# Side-chain replacements in a minibinder against a GNAT family acetyltransferase

The target was a GNAT family acetyltransferase from Clostridiaceae.

Target sequence: MNFREANANDVNELVLLFKNLQDMHSENVTNVFNQNIDEYILMDYVSKVISSENYNFYIAEDEKKIIGALEVITIIEKDNPVFKSREYALIDKLIVDNYYRGYGIGSRLIEYAEKDLKSRGIKEIEIYVWEFNKGALNLYEKKGYKTICRRMAKSI

Starting binder sequence: MKYKVADMTPEEARESLERAVKVFNEGGMSPERAEKDAEILQELYPDFDVWLDEEGRFQARKK

Predicted starting complex, target first:
Amino acid sequence: MNFREANANDVNELVLLFKNLQDMHSENVTNVFNQNIDEYILMDYVSKVISSENYNFYIAEDEKKIIGALEVITIIEKDNPVFKSREYALIDKLIVDNYYRGYGIGSRLIEYAEKDLKSRGIKEIEIYVWEFNKGALNLYEKKGYKTICRRMAKSI
Amino acid sequence: MKYKVADMTPEEARESLERAVKVFNEGGMSPERAEKDAEILQELYPDFDVWLDEEGRFQARKK
Repeated sequence: MNFREANANDVNELVLLFKNLQDMHSENVTNVFNQNIDEYILMDYVSKVISSENYNFYIAEDEKKIIGALEVITIIEKDNPVFKSREYALIDKLIVDNYYRGYGIGSRLIEYAEKDLKSRGIKEIEIYVWEFNKGALNLYEKKGYKTICRRMAKSI
Repeated sequence: MKYKVADMTPEEARESLERAVKVFNEGGMSPERAEKDAEILQELYPDFDVWLDEEGRFQARKK
């Protein structure tokens, strides 16, 4: 099991990971990801994201197969009259191949990313996660993440 | 088999974008990611306008 940052040579394997995840969810949801998006568009999307200056994909690899990915965005908020500028990492996407779930790969991806980002001088990491994703919430809380805000809704 | 938007008829391109917008709206991404993804979708579908509405949802229409 190997953990590293993705590069341009990983585009095809990352697309396969996204497609496999989306395909496996299609039986339970009529509007799953890769069944509803054209593969060539997905390839171009992934390629543009990987080449973007403020994006990092951290990947888990087993025998040359990408089995998990963690997408991180570096955010620079400029000074304004109300708040000081800050630089932080935002974890926005964590994907683990369905056949590899339950082996702690998500936890290890987060640990790898935290160490790498810290080594690059990033001192603050935020995670965007939906309240219904109880498994991910539990994982992040065990890693020491604390809620900093809530987006709440009500039908009227 | 189509490989690029430029190889699609206008109707095929519209249907392809509608599928992509639906997937992106269901992806549960952060507002910061959605802003970047709207720019990427705009590049992928140059004959369409792609934007985020006030609720942060992807919208599209033909130019």

All structures were computer models, and the effects on binding were predicted from them rather than measured.

## 1. Arginine 33 to lysine

Each design was made from the best binder so far, called the template, and the first changed arginine 33 to lysine in the starting sequence. Arg33, in the binder's second helix, formed a hydrogen bond with target Tyr45 and a salt bridge with target Glu71. It also rested against the target's Tyr55, Ile73 and Asp92, close to the like charge of target Lys93.

Introduced into this binder, the replacement was a predicted improvement for binding. Lys33 kept the hydrogen bond and lay against target Glu71, Ile73 and Asp92, while binder Val23 lost contact with target Phe33. The close approach to target Lys93 disappeared, suggesting that the smaller lysine held a positive charge beside the acidic residues with less repulsion. This design became the template.

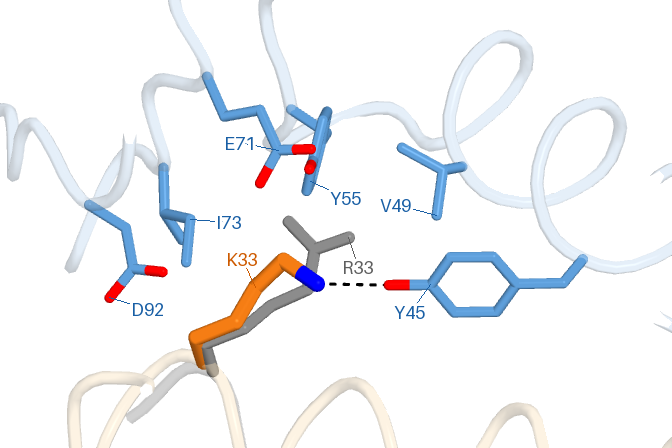
Arginine 33 to lysine, with the old side chain in gray, the new one in orange, and target residues, including Tyr45, Glu71 and Asp92, in blue. In every panel, a dashed line is a polar contact in that particular model; the discussion ignores those that don't recur across predictions.

## 2. Aspartate 37 to serine

One helical turn along, the binder's aspartate 37 was changed to serine. Asp37 had leaned against target Tyr45 and formed a hydrogen bond with it.

Compared with the template, the replacement was predicted to reduce affinity greatly. The binder could no longer be placed reliably on the target, so no new contacts could be assigned. Serine can form hydrogen bonds, but it is shorter and uncharged, and was probably a poor substitute for a carboxylate facing the tyrosine hydroxyl. Asp37 was retained.

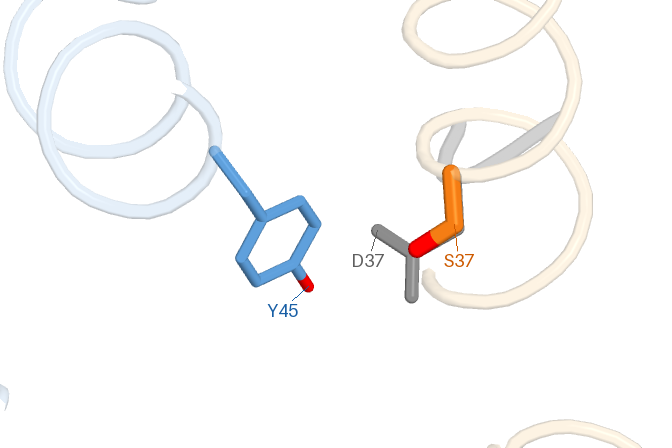
Aspartate 37 to serine, overlaid on the template's pose beside target Tyr45.

## 3. Lysine 4 to alanine and phenylalanine 24 to methionine

This design combined lysine 4 to alanine with phenylalanine 24 to methionine. Lys4, in the binder's N-terminal loop, had no consistent partner on the target, whereas Phe24, in its first helix, packed against target Tyr45.

In comparison to the template, the binder carrying both replacements showed a large loss of predicted affinity, and its position on the target was uncertain. Exchanging a rigid aromatic ring for a flexible chain beside target Tyr45 was a plausible cause, although neither replacement was tested alone. Both were discarded.

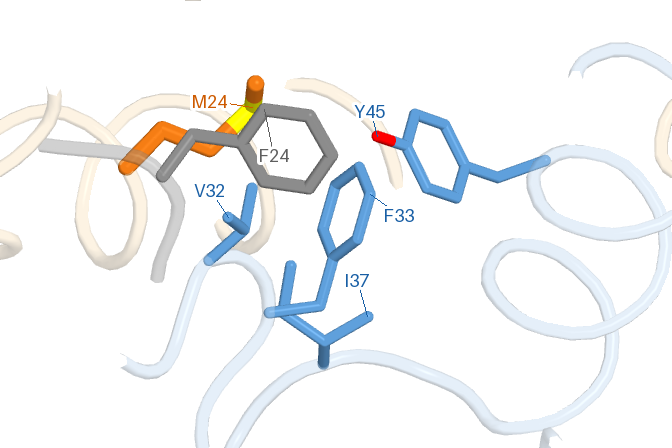
Phenylalanine 24 to methionine, with target Val32, Phe33, Ile37 and Tyr45.

## 4. Aspartate 37 to asparagine

The binder's aspartate 37, a hydrogen-bonding partner of target Tyr45, was changed to asparagine, which has nearly the same shape but ends in a neutral amide.

In this binder, the replacement was a major setback for predicted binding, and no dependable complex emerged. Together with the serine result, this suggested that neither polarity nor size was sufficient. The position seemed to need the carboxylate, perhaps for its charge or its strength as a hydrogen-bond acceptor. The template was unchanged.

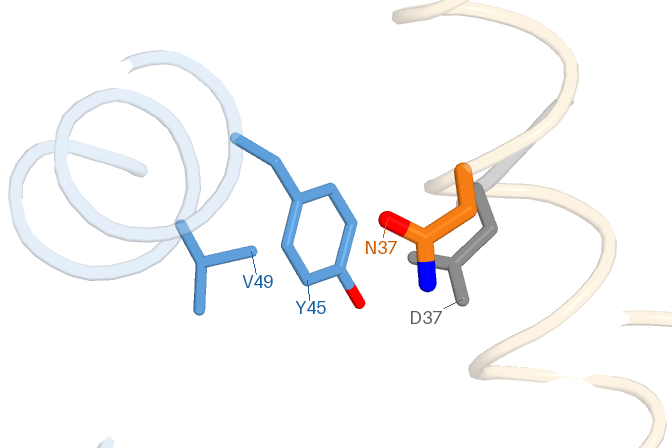
Aspartate 37 to asparagine, overlaid on the template's pose with target Tyr45 and Val49.

## 5. Glutamate 55 to serine

Glutamate 55 was changed to serine in a loop of the binder, where it had made no lasting contact with the target.

Compared with the template, the replacement was predicted to preserve affinity. Ser55 likewise had no regular partner. Elsewhere, binder Val23 met target Ile37 and binder Ile40 met target Tyr55, without evident benefit. The charge at position 55 apparently mattered little, and the replacement was not carried forward.

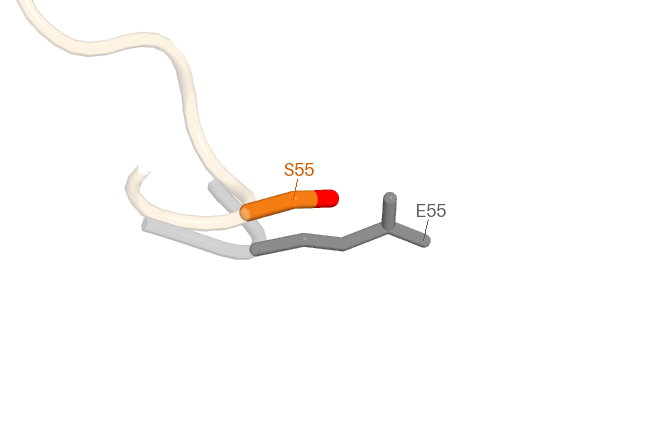
Glutamate 55 to serine, with no target residue near enough to be drawn.

## 6. Tyrosine 3 to lysine

In the binder's N-terminal loop, tyrosine 3 was changed to lysine. Tyr3 had rested against target Tyr40.

Relative to the template, the binder carrying Lys3 showed a gain in predicted affinity. The lysine only grazed target Tyr40. Binder Val23 regained target Phe33 and binder Ile40 reached target Tyr55, while binder Lys33 lost target Ile73. The lysine's own contacts did not explain the gain, though removing the ring may have let the loop settle differently. This design became the template, carrying Lys3 and Lys33.

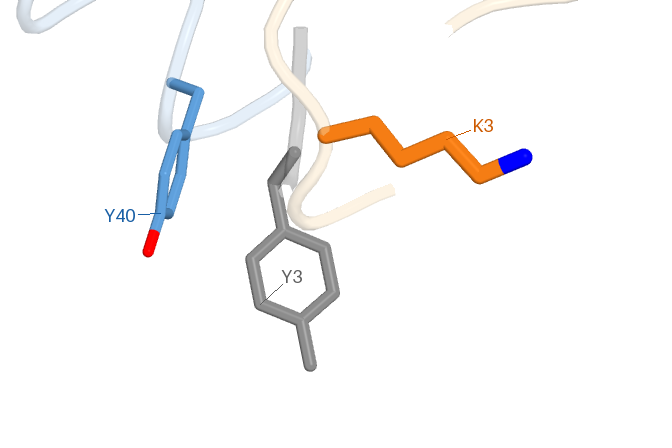
Tyrosine 3 to lysine, beside target Tyr40.

## 7. Arginine 19 to glutamate

Changing arginine 19 to glutamate reversed a charge in the binder's first helix. Arg19 had touched target Asn36 and formed a salt bridge with target Asp38.

Introduced into the template, the replacement was a setback for predicted binding. Glu19 merely brushed target Asn36, the salt bridge was gone, and binder Ser16 lost its hydrogen bond to target Asp38. Placing one carboxylate near another probably disturbed both interactions. Arg19 was kept.

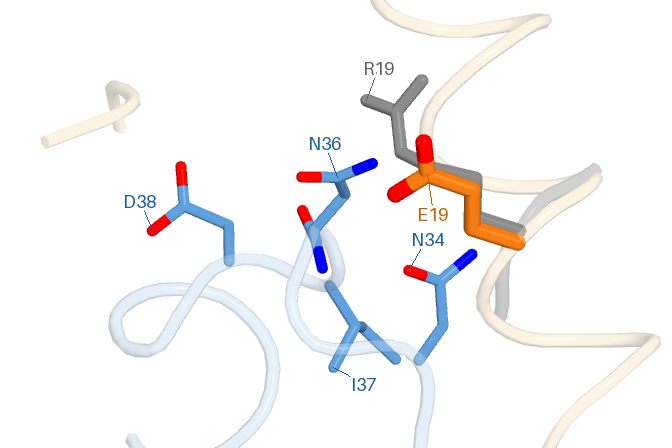
Arginine 19 to glutamate, with target Asn34, Asn36, Ile37 and Asp38.

## 8. Lysine 4 to histidine and alanine 38 to valine

This design paired lysine 4 to histidine with alanine 38 to valine. In the current template, binder Lys4 lay against target Tyr40 and formed a salt bridge with target Asp44. Binder Ala38, in the second helix, had no persistent target contact.

The pair, compared with the template, was predicted to enhance affinity. His4 packed against target Tyr40 and Asp44 and formed a hydrogen bond with the latter, while Val38 stayed out of the interface. Binder Met8 gained contact with target Ile41, and binder Val23 lost target Phe33. Histidine's flat, polar ring may have suited a site with both an aromatic and an acidic partner, or valine may have improved packing within the binder. Their contributions could not be separated, and both entered the template.

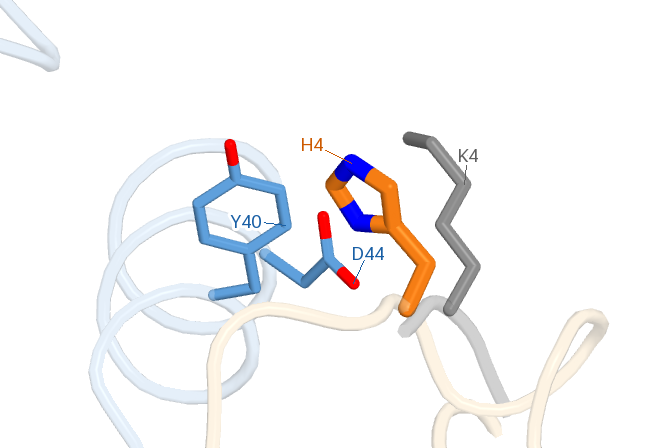
Lysine 4 to histidine, with target Tyr40 and Asp44.

## 9. Glutamate 32 to proline

Near the start of the binder's second helix, glutamate 32 was changed to proline. Glu32 had lain across target Ile75 and Leu90.

In comparison to the template, the binder carrying Pro32 showed a large loss of computed affinity. Pro32 reached only target Ile75. Binder Lys33 gained contact with target Ile73 and a salt bridge to target Asp92, but binder Met1 and Met8 lost target Asp38 and Ile41, respectively. Proline is short and constrains the backbone, so placing it directly after binder Pro31 may have altered how the whole binder sat. Glu32 remained.

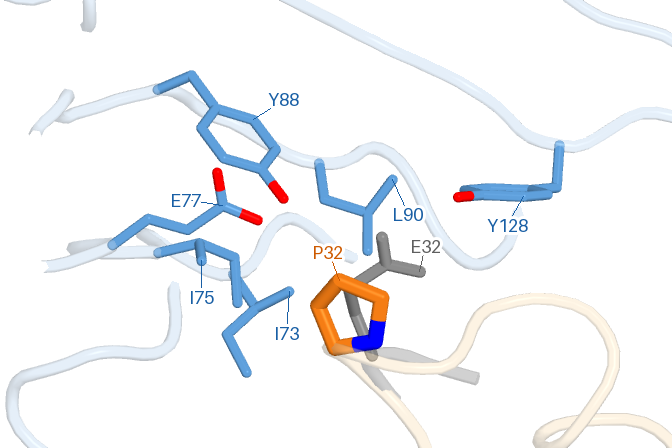
Glutamate 32 to proline, with target residues including Ile75, Tyr88 and Leu90.

## 10. Lysine 62 to proline

Lysine 62, in the binder's second strand, was changed to proline. It had no stable contact with the target.

Introduced into this binder, the replacement was predicted to be neutral for binding. Pro62 also stayed clear of the target. Proline was probably tolerated here because it lay near the chain end and outside the interface. The template kept Lys62.

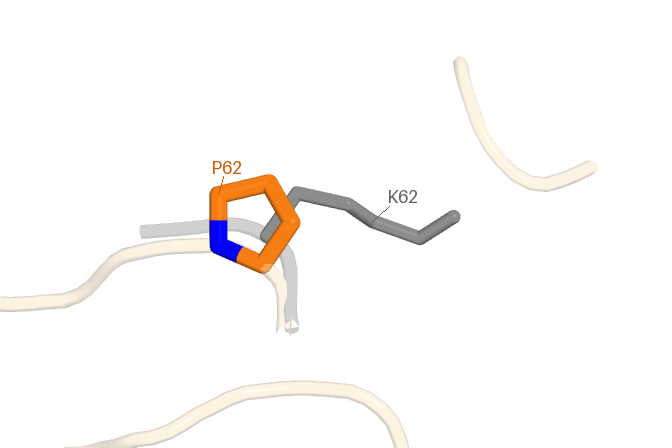
Lysine 62 to proline, with no target residue within drawing distance.

## 11. Alanine 20 to leucine and isoleucine 40 to leucine

Alanine 20 to leucine and isoleucine 40 to leucine altered one position in each binder helix. Ala20 had touched target Ile37, and Ile40 had nestled among target Tyr45, Lys48, Val49 and Tyr55.

Compared with the template, the two replacements were predicted to reduce affinity sharply. Leu40 kept the same partners, but Leu20 met target Ile41 instead of Ile37, and the binder shifted. Its Lys33 and Lys36 gained interactions, while its Met1 lost target Asp38 and its His4 lost target Tyr40. Extra bulk at position 20 may have displaced the binder, although the altered branching at position 40 could also have contributed. Neither replacement was kept.

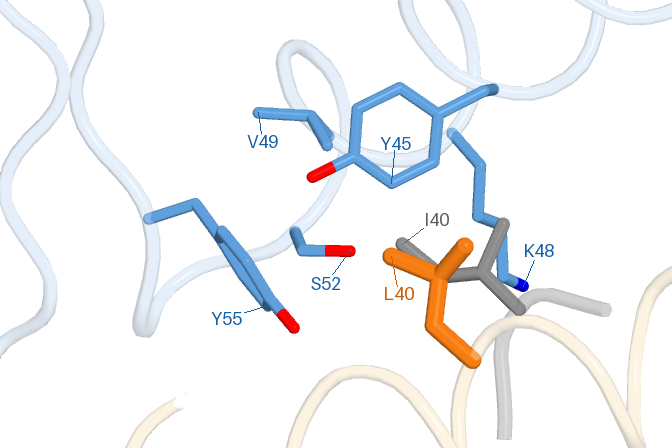
Isoleucine 40 to leucine, with target Tyr45, Lys48, Val49, Ser52 and Tyr55.

## 12. Lysine 3 to tyrosine

Changing lysine 3 to tyrosine restored the starting residue in a binder that now held His4 and Val38. Lys3 had made only glancing contact with target Tyr40 and Ile41.

Against the template, the binder carrying Tyr3 showed a large loss of predicted affinity. The ring scarcely reached target Tyr40, and binder Met1 lost both its packing and its backbone hydrogen bond with target Asp38. As in design 6, position 3 seemed to act through the arrangement of the loop more than through direct contact. Lys3 stayed.

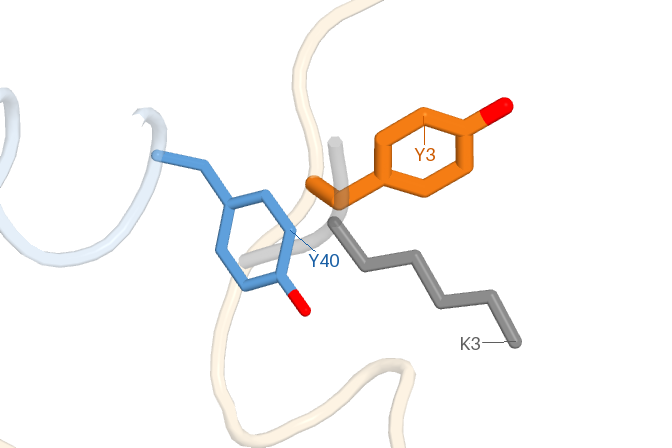
Lysine 3 to tyrosine, beside target Tyr40.

## 13. Lysine 2 to tryptophan

In the same binder loop, lysine 2 was changed to tryptophan. Lys2 had packed against target Tyr40.

In this binder, the replacement was a severe setback for predicted binding. Trp2 spread over target Glu39, Tyr40 and Met43, but binder Met1 lost its hold on target Asp38 and binder His4 left target Tyr40. The large ring appeared to gain its contacts at the expense of its neighbors, and the template was retained.

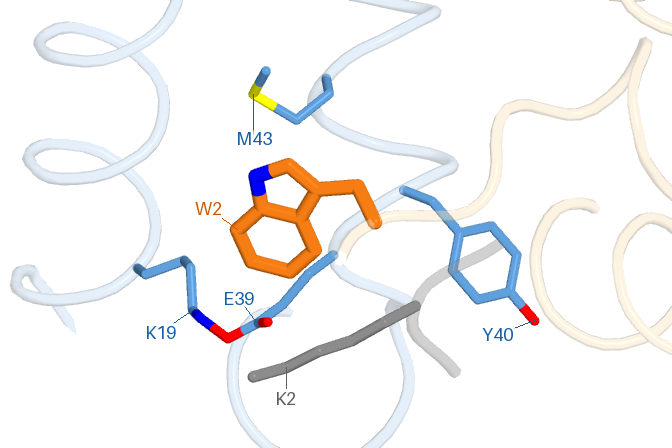
Lysine 2 to tryptophan, with target Lys19, Glu39, Tyr40 and Met43.

## 14. Lysine 3 to arginine and glutamate 32 to tyrosine

This design joined lysine 3 to arginine with glutamate 32 to tyrosine. Binder Lys3 had skimmed target Tyr40 and Ile41, and binder Glu32 had rested on target Ile75 and Leu90.

The pair, compared with the template, was predicted to reduce affinity greatly, and no trustworthy binding arrangement was found. Arginine preserved a charge whereas tyrosine removed one and added bulk, so position 32 seemed the likelier cause. However, position 3 had also been sensitive, and the question stayed open. Both replacements were dropped.

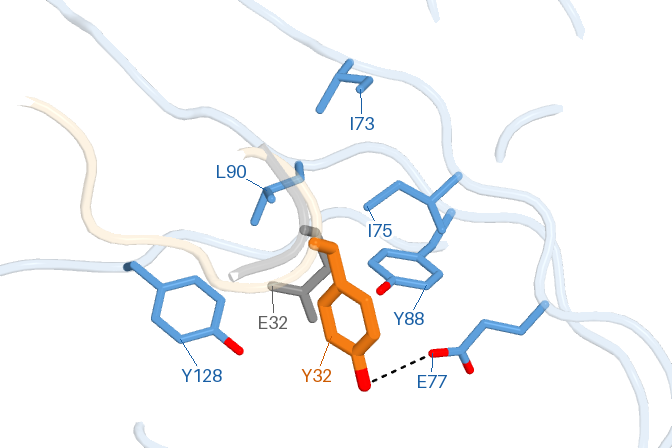
Glutamate 32 to tyrosine, with target residues including Ile75, Tyr88 and Leu90.

## 15. Serine 30 to glutamine

In the loop between the binder's helices, serine 30 was changed to glutamine. Ser30 had formed side-chain and backbone hydrogen bonds with target Asp92 and touched target Tyr128.

In comparison to the template, the binder carrying Gln30 showed a loss of predicted affinity. Gln30 still touched both residues, but its hydrogen bond went to the backbone of target Ile91. Binder Gly28 lost its backbone hydrogen bond to target Trp130, and binder Glu32 and Lys33 lost packing against target Leu90 and Glu71, respectively. New contacts, including binder Met29 with target Trp130 and binder Glu32 with target Tyr88, did not compensate. The longer side chain probably disturbed a closely fitted turn, and Ser30 was kept.

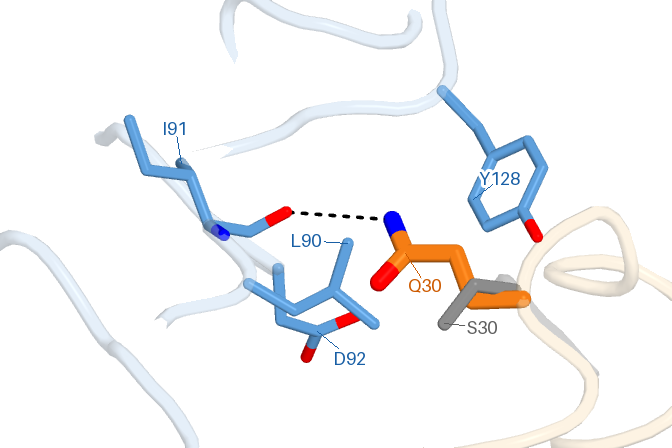
Serine 30 to glutamine, with target Leu90, Ile91, Asp92 and Tyr128.

## 16. Lysine 3 to leucine and isoleucine 40 to tryptophan

Lysine 3 to leucine was combined with isoleucine 40 to tryptophan. Binder Lys3 had lightly touched target Tyr40 and Ile41, while binder Ile40 had sat among target Tyr45, Lys48, Val49 and Tyr55.

Introduced together, the replacements were a major setback for predicted binding, leaving the binder without a well-defined position. Tryptophan may have been too large for the space that isoleucine filled, but a hydrophobic residue at position 3 could also have upset the loop. The template stood.

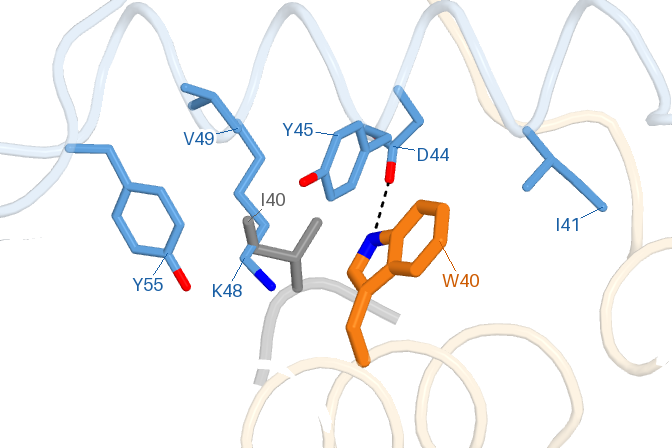
Isoleucine 40 to tryptophan, with target residues including Tyr45, Lys48, Val49 and Tyr55.

## 17. Glutamate 43 to threonine

Near the end of the binder's second helix, glutamate 43 was changed to threonine. Glu43 had lain against target Lys48 and formed a salt bridge with it.

Compared with the template, the replacement was predicted to reduce affinity steeply, and the complex was too uncertain for contacts to be read. Threonine cannot form the salt bridge and is less favorable in a helix, and either property may have contributed. Glu43 was retained.

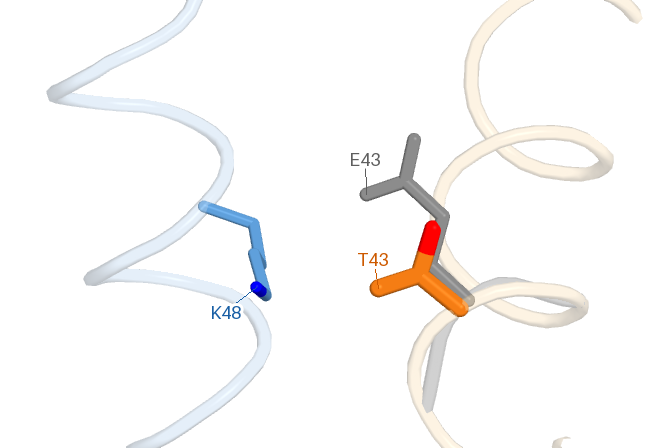
Glutamate 43 to threonine, beside target Lys48.

## The resulting binder and what the target favors

Design 8 was the best overall and was predicted to bind far better than the starting binder. It carried tyrosine 3 to lysine, lysine 4 to histidine, arginine 33 to lysine and alanine 38 to valine.

Final binder sequence: MKKHVADMTPEEARESLERAVKVFNEGGMSPEKAEKDVEILQELYPDFDVWLDEEGRFQARKK

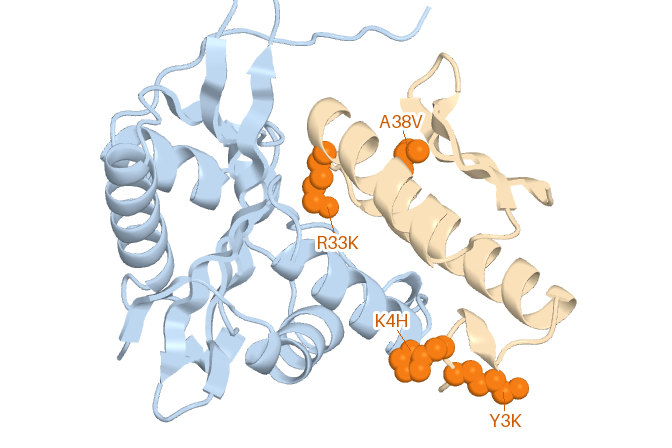
The whole final complex, with the target in pale blue, the binder in pale orange and the side chains that differ from the start as orange spheres.

The binder's second helix carried much of the modelled interface. There the predictions favored aspartate at position 37, hydrogen-bonded to target Tyr45 and Tyr55, and glutamate at 43, paired with target Lys48. They preferred lysine to arginine at 33, beside target Glu71 and Asp92, and glutamate to proline at 32, against target Ile75 and Leu90. Outside that helix, they favored a small hydrogen-bonding serine at binder position 30 for target Asp92 and a positive side chain at 19 for target Asp38.

In the binder's N-terminal loop, lysine was preferred to the aromatic residues tried at positions 2 and 3. Histidine at 4, facing target Tyr40 and Asp44, was favored together with valine at 38. Paired replacements also gave tentative support for keeping the binder's small Ala20, aromatic Phe24 and branched Ile40 as its nonpolar contacts.

The predictions argued against neutralizing the binder's interface carboxylates, reversing its charge near target Asp38, or adding bulk where its loops already fitted. New contacts brought no predicted benefit when they came at the cost of established hydrogen bonds to target Asp38 or Asp92.